# Nanobody substitutions against an anti-sigma factor antagonist

A leucine on one helix of the target, an anti-sigma factor antagonist from Actinoplanes, sits in a cluster of hydrophobic side chains from the starting nanobody. Every structure and binding outcome here is a computational prediction, and none comes from an assay.

Target sequence: MRIDTHLVNDGVIRLAVSGELDLGTADLLTDAVGEVLTTARPAEVIIDLAGLSLCDSTGVDALLRARADAAAQAVQLTVINPRGIVRRVLDLTGTLDRLTGVPALL

Starting nanobody: QVQLQESGGGLVQAGGSLRLSCVASGRTEGIAMTVWFRQAPGKERKFVAAIYGRSLIYAESVKGRFTISRDNAKNTVHLQMNSLKPEDTAVYYCHSVEEDFDLDYWGKGTQVTVSS

That leucine is target Leu92. It shares a helical surface with Ile85, Arg88 and Val89, while target loops supply Leu54, Cys55 and the acidic Glu20, Asp22 and Asp56.

Numbering is sequential along each chain and follows no antibody scheme. All substitutions are in the binder, which meets the target through its framework and its variable loops, the CDRs. Each trial modifies the incumbent, the best design so far, and is judged against it.

## Trial 1: Arg54→Lys, His95→Phe

Problem. Binder Arg54 in CDR2 forms salt bridges with target Glu20 and Asp22 and rests on target Leu54. His95 in CDR3 grazes target Arg88. What do lysine and phenylalanine do here?

Solution. Predicted binding is weaker, and the incumbent stays. The variant has no reliable pose. Lysine may bridge the acids less well, or phenylalanine may fit poorly, but the effects cannot be separated.

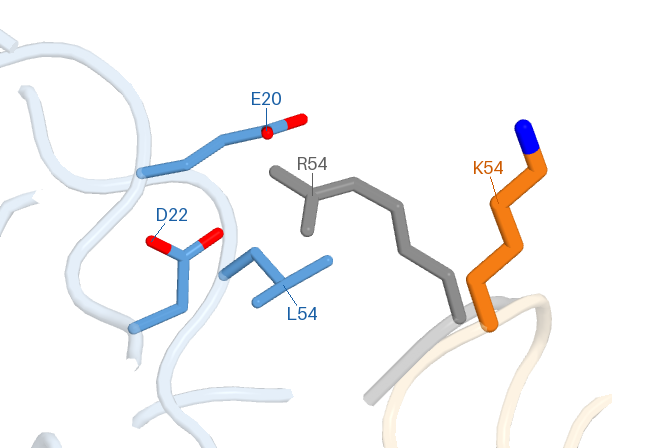
Arg54→Lys near target Glu20, Asp22 and Leu54, with the old side chain gray, the new one orange and target residues blue. These views use one predicted model apiece and draw its polar contacts as dashes; the discussion ignores those that don't recur across predictions.

## Trial 2: Ala50→Thr, Tyr52→Lys, Ile57→Leu

Problem. In CDR2, Ala50 brushes target Leu92, Tyr52 lies against target Ile85, and Ile57 meets target Asp56 and Val89. How does replacing all three play out?

Solution. The set is predicted to impair binding greatly and is dropped. The model cannot place this variant confidently. A charge beside hydrophobic Ile85 is one plausible cause.

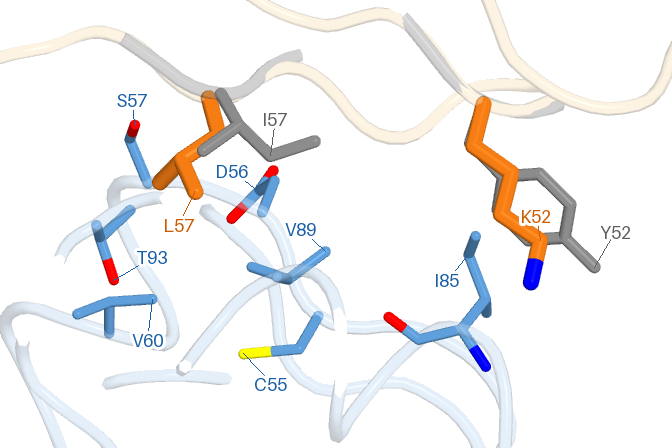
Ile57→Leu and Tyr52→Lys, laid onto the earlier design's pose, near target Asp56, Ile85 and Val89.

## Trial 3: Met33→Leu, Val97→Glu

Problem. Met33 in CDR1 packs against target Ile85, Arg88 and Leu92, while Val97 in CDR3 only skims Arg88. What follows from leucine and glutamate?

Solution. Predicted binding is much stronger, and the variant becomes the incumbent. Leu33 keeps Ile85 and Arg88, Glu97 forms a salt bridge with Arg88, and binder Tyr52 gains contact with target Leu54. The charge pair is a likely contributor, though this trial cannot divide the credit.

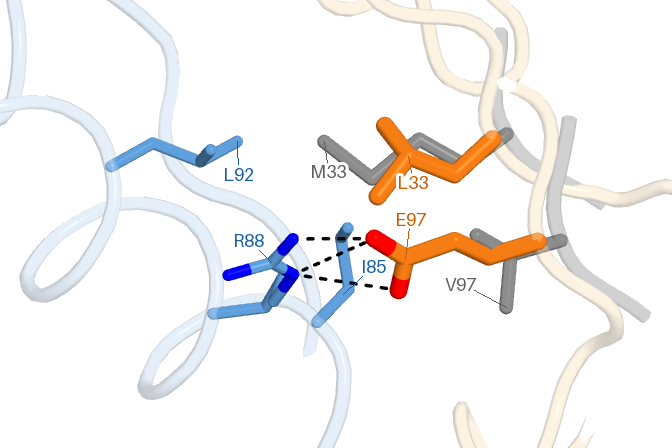
Met33→Leu and Val97→Glu near target Ile85, Arg88 and Leu92.

## Trial 4: Ser55→Ala

Problem. Binder Ser55 in CDR2 touches target Leu54 and hydrogen-bonds to the backbone of target Cys55. What happens without its hydroxyl?

Solution. The substitution is predicted to improve binding and is carried forward. Ala55 loses the hydrogen bond but packs against both Leu54 and Asp56 of the target. A snug methyl group may be worth more than a bond that requires stripping water from a hydroxyl.

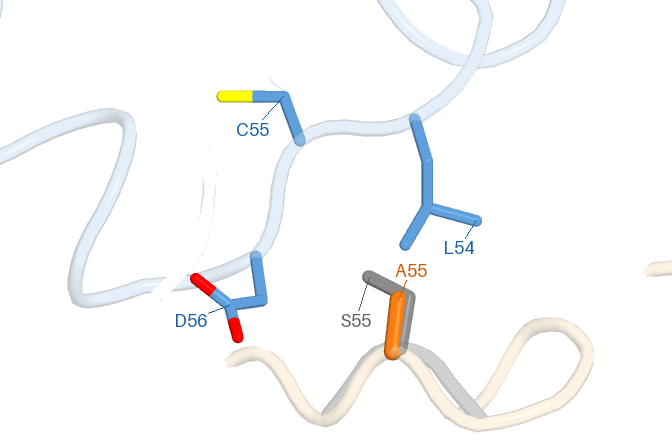
Ser55→Ala beside target Leu54, Cys55 and Asp56.

## Trial 5: Arg54→Tyr

Problem. Binder Arg54 pairs with target Glu20 and Asp22 and leans on target Leu54. How does an uncharged aromatic compare?

Solution. The exchange is predicted to be neutral, so arginine stays. Tyr54 hydrogen-bonds to Asp22 and packs against it and Leu54. These contacts apparently compensate for the lost salt bridges.

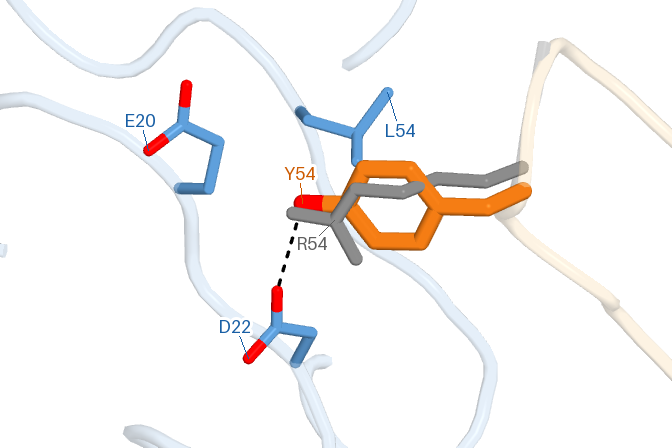
Arg54→Tyr near target Glu20, Asp22 and Leu54.

## Trial 6: Ala55→Ile, Ile57→Val

Problem. Binder Ala55 contacts target Leu54 and Asp56, and Ile57 contacts target Asp56 and Val89. What if the first grows and the second shrinks?

Solution. The variant is expected to be a much weaker binder and is discarded. Ile55 additionally reaches target Ile85, while Val57 loses Asp56. Binder Leu33, Phe37 and Tyr52 lose target Ile85, Leu92 and Leu54, respectively, suggesting that the whole interface shifts.

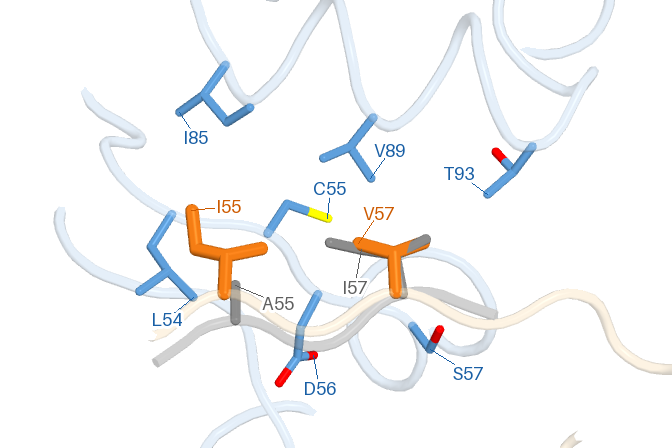
Ala55→Ile and Ile57→Val near target Leu54, Asp56, Ile85 and Val89.

## Trial 7: Glu99→Asp

Problem. Glu99 in CDR3 has no lasting contact with the target. Does a shorter acid matter?

Solution. Predicted binding is essentially unchanged, and the incumbent stands. Asp99 also finds no partner, which probably explains the indifference, although binder Tyr52 slips off target Leu54.

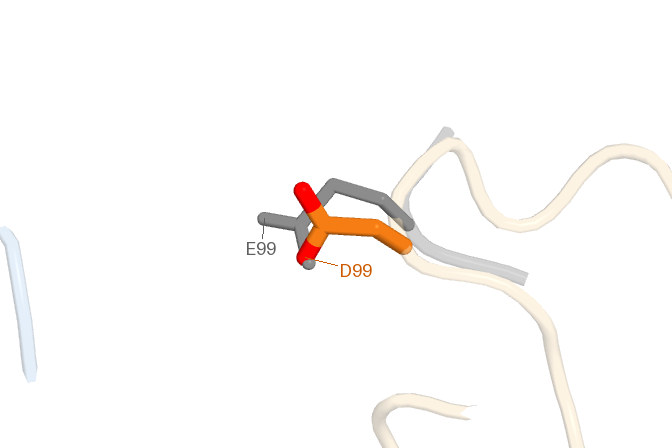
Glu99→Asp, with no target residue close enough to draw.

## Trial 8: Phe101→Leu

Problem. In the incumbent, Phe101 of CDR3 covers target Gly84 and Ile85. What does leucine do in its place?

Solution. This substitution is predicted to be neutral and is not adopted. Leu101 makes no steady contact, and binder Arg54 leaves target Leu54. The ring's packing seems to contribute little.

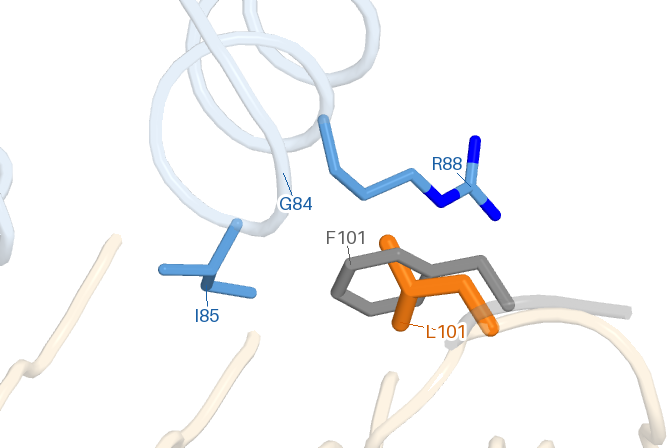
Phe101→Leu near target Gly84, Ile85 and Arg88.

## Trial 9: Leu33→Glu, Tyr52→Arg

Problem. Binder Leu33 sits against target Ile85 and Arg88, and Tyr52 against target Leu54 and Ile85. What is the effect of charging both?

Solution. The pair is predicted to be severely deleterious, leaving the incumbent in place. No dependable pose emerges. Although glutamate could in principle pair with Arg88, burying charges against Ile85 is probably costly.

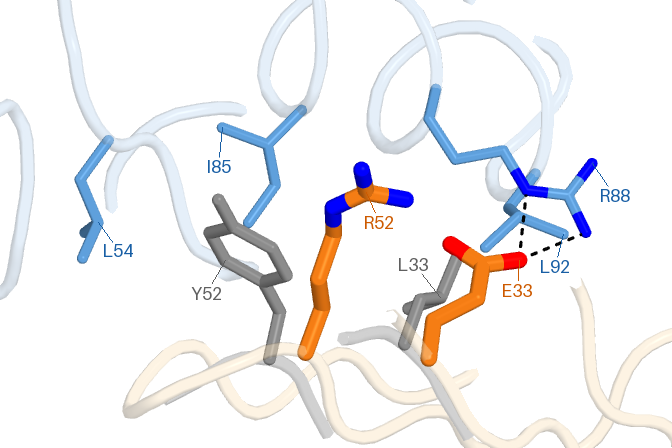
Leu33→Glu and Tyr52→Arg near target Leu54, Ile85, Arg88 and Leu92.

## Trial 10: Tyr52→Phe

Problem. Binder Tyr52 spans target Leu54 and Ile85. What does removing its hydroxyl do?

Solution. Predicted binding stays about level, and tyrosine is retained. Phe52 touches the same residues, so the ring appears to do the work.

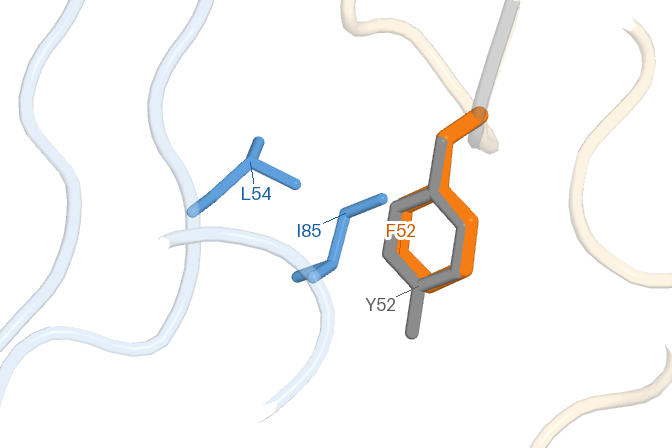
Tyr52→Phe beside target Leu54 and Ile85.

## Trial 11: Leu33→Ile, Ala55→Ser, Glu99→Asp

Problem. Binder Leu33 packs against target Ile85 and Arg88, Ala55 meets target Leu54 and Asp56, and Glu99 has no steady partner. How do these modest changes combine?

Solution. Together they are predicted to impair binding sharply and are set aside. Ile33 only grazes target Ile85, Arg88 and Leu92. Ser55 regains its bond to target Cys55 but loses Asp56, and binder Tyr52 leaves Leu54. Serine undoes trial 4, and isoleucine's branching near the backbone may add to the cost.

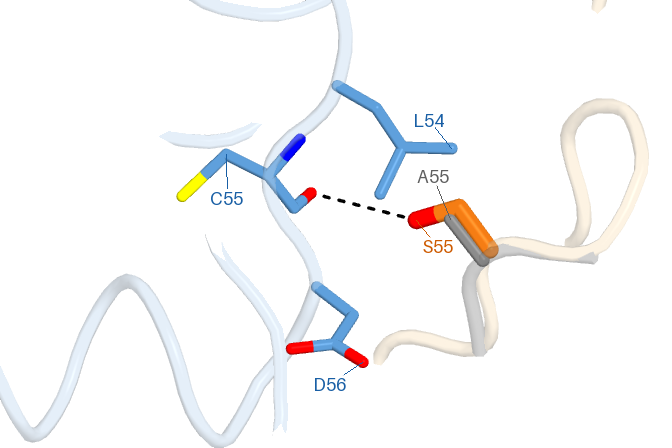
Ala55→Ser beside target Leu54, Cys55 and Asp56.

## Trial 12: Glu97→Lys

Problem. Binder Glu97 forms a salt bridge with target Arg88. What does reversing its charge do?

Solution. A weaker binder is expected, so glutamate remains. Lys97 puts a positive charge beside Arg88, and binder Phe101 loses target Gly84 and Ile85. Repulsion in place of attraction is the likely reason.

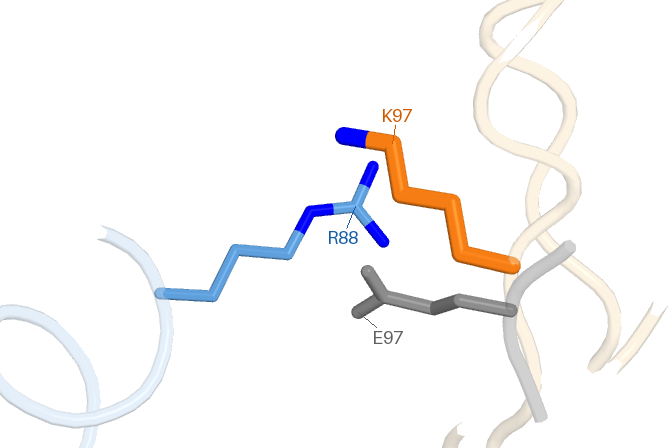
Glu97→Lys beside target Arg88.

## Trial 13: Leu33→Tyr, Tyr58→Phe, Phe101→Ser

Problem. Binder Leu33 contacts target Ile85 and Arg88, the Tyr58 backbone in CDR2 hydrogen-bonds to target Ser57, and Phe101 covers target Gly84 and Ile85. What comes of these three substitutions?

Solution. Predicted binding is far weaker, and none is kept. Tyr33 and Phe58 preserve their predecessors' contacts, Ser101 makes no stable ones, and binder Tyr52 loses target Leu54. Since the Phe101 contacts seem dispensable in trial 8, crowding at position 33 is a suspect, though unproven.

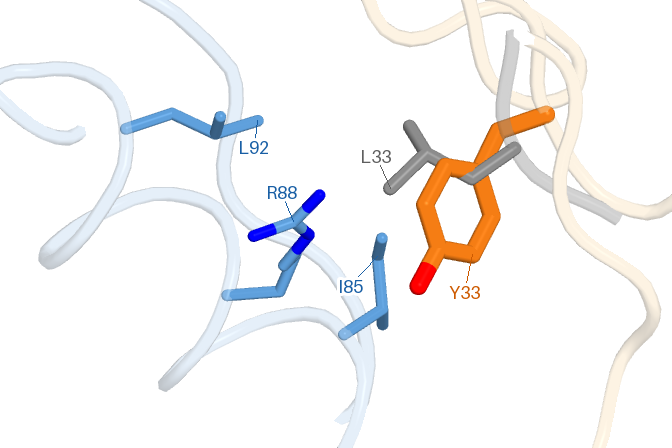
Leu33→Tyr near target Ile85, Arg88 and Leu92.

## Trial 14: Leu33→Ile, Arg54→Lys, Ala55→Met

Problem. Binder Leu33 rests on target Ile85 and Arg88, Arg54 engages target Glu20, Asp22 and Leu54, and Ala55 touches target Leu54 and Asp56. How does this combination fare?

Solution. It is predicted to be strongly deleterious, and the incumbent holds. Ile33 merely brushes Ile85 and Leu92, Lys54 disengages, and Met55 adds contact with target Cys55. Binder Leu56 loses its backbone bond to target Ser57, and Ile57 leaves Asp56. Methionine's bulk may pry CDR2 away, but the blame could be shared.

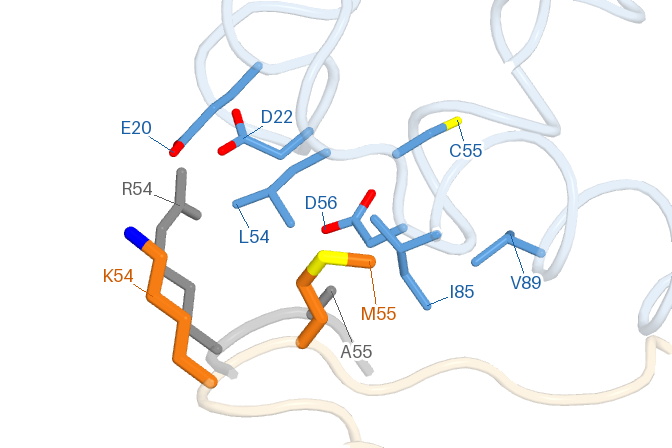
Ala55→Met and Arg54→Lys near target Glu20, Asp22, Leu54, Cys55 and Asp56.

## Trial 15: Glu97→Val

Problem. Binder Glu97 pairs with target Arg88. What happens if valine returns while Leu33 stays?

Solution. The reversion is predicted to impair binding and is rejected. Val97 only skims target Arg88 and Leu92. Binder Leu33 and Tyr52 gain target Val89, and Tyr52 bonds to the target Cys55 backbone, but binder Val35 and Phe47 lose Leu92. This isolates a benefit of Glu97, probably through its salt bridge.

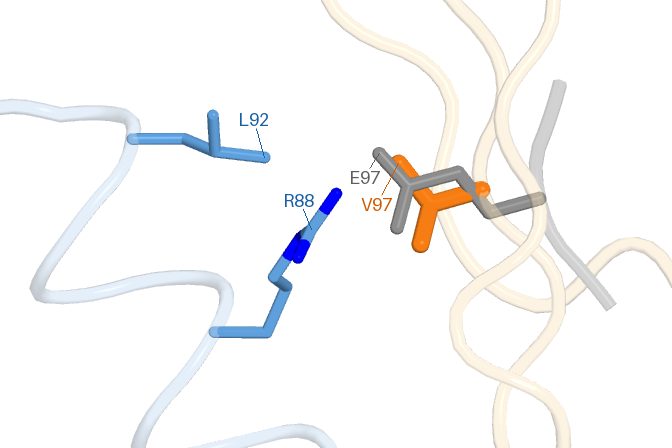
Glu97→Val near target Arg88 and Leu92.

## Trial 16: Leu33→Phe, Leu56→Ile, Tyr58→Phe

Problem. Binder Leu33 lies against target Ile85 and Arg88, while Leu56 and Tyr58 use their backbones to hydrogen-bond with target Ser57. What do these hydrophobic replacements do?

Solution. Predicted binding is weaker, so the incumbent continues. The backbone bonds survive and Phe33 adds target Leu92, but binder Tyr52 loses target Leu54 and Ala55 loses Asp56. The larger ring may nudge CDR2, although no substitution is isolated.

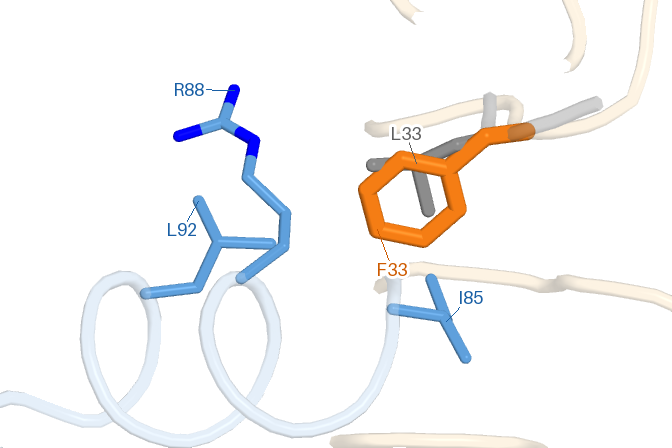
Leu33→Phe near target Ile85, Arg88 and Leu92.

## Trial 17: Thr34→Asn, Gly53→Arg, Glu98→Asp

Problem. Thr34 in CDR1, Gly53 in CDR2 and Glu98 in CDR3 all lack steady target contacts. What does changing them do?

Solution. The variant is expected to be a stronger binder and becomes the incumbent. Arg53 forms a salt bridge with target Glu20, while Asn34 and Asp98 remain unengaged. The bridge is the visible explanation, but effects of the other two on loop shape cannot be excluded.

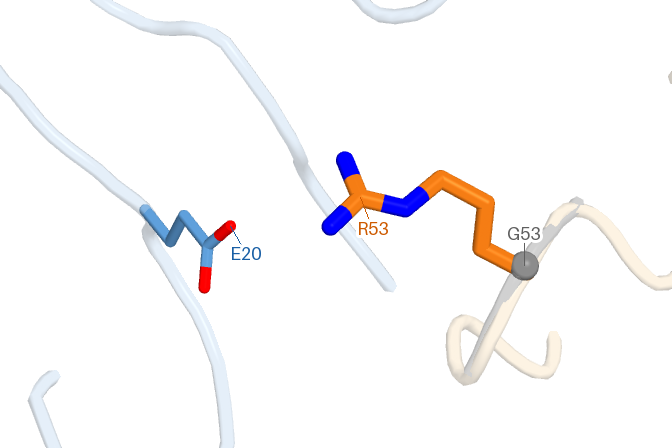
Gly53→Arg beside target Glu20.

## Trial 18: Ile57→Leu

Problem. Binder Ile57 packs against target Asp56 and Val89. How does its isomer compare?

Solution. Leucine is predicted to be deleterious, so isoleucine stays. Leu57 touches the same residues, and the contacts do not explain the difference.

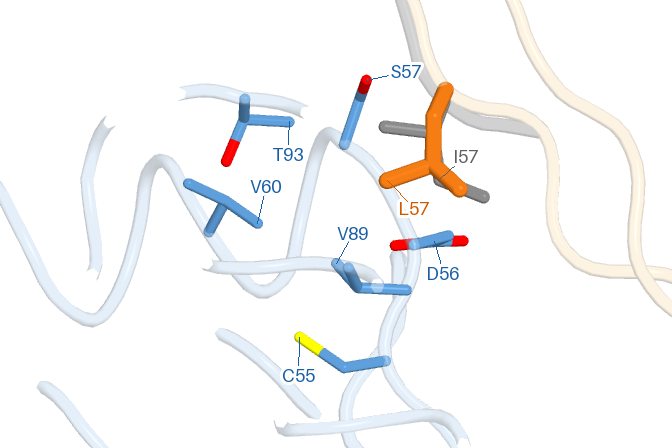
Ile57→Leu near target Asp56, Ser57 and Val89.

## The resulting design

The best design is that of trial 17, carrying Met33→Leu, Thr34→Asn, Gly53→Arg, Ser55→Ala, Val97→Glu and Glu98→Asp. Its interface is confidently modelled, and its predicted binding is much stronger than the starting nanobody's.

Final sequence: QVQLQESGGGLVQAGGSLRLSCVASGRTEGIALNVWFRQAPGKERKFVAAIYRRALIYAESVKGRFTISRDNAKNTVHLQMNSLKPEDTAVYYCHSEDEDFDLDYWGKGTQVTVSS

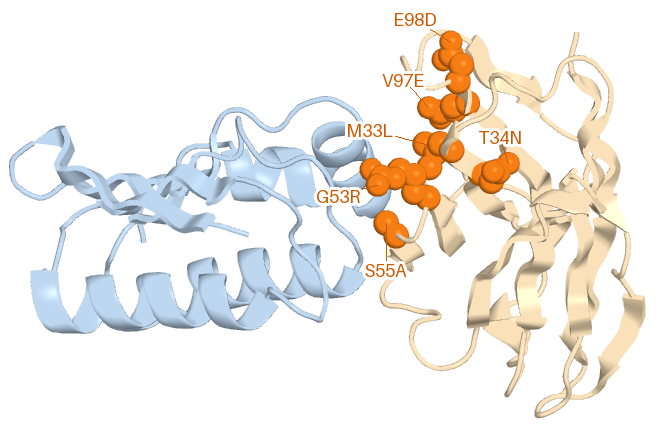
The final complex, with the target pale blue, the binder pale orange and side chains that differ from the start as orange spheres.

## What this target wants

The predictions favor a closely fitted hydrophobic center with complementary charges around it. Binder Val35, Phe37 and Phe47 cover target Leu92, and Lys63 pairs with target Asp61, though these positions are untested. The backbones of binder residues 56 and 58 hold target Ser57.

Among binder side chains, the predictions favor an aromatic ring at 52 against target Leu54 and Ile85, a small alanine at 55, and isoleucine over leucine at 57. Leucine suits 33, although its alternatives appear only in combinations. Glutamate at 97 complements target Arg88, and arginine at 53 plausibly helps by reaching target Glu20. Position 54 accepts arginine or tyrosine, while 99 and 101 tolerate conservative changes.

Lysine and valine at 97 each weaken predicted binding. Charges at 33 or 52, isoleucine or aromatics at 33, lysine at 54 and bulk at 55 also look best avoided, with less certainty because each comes with other substitutions.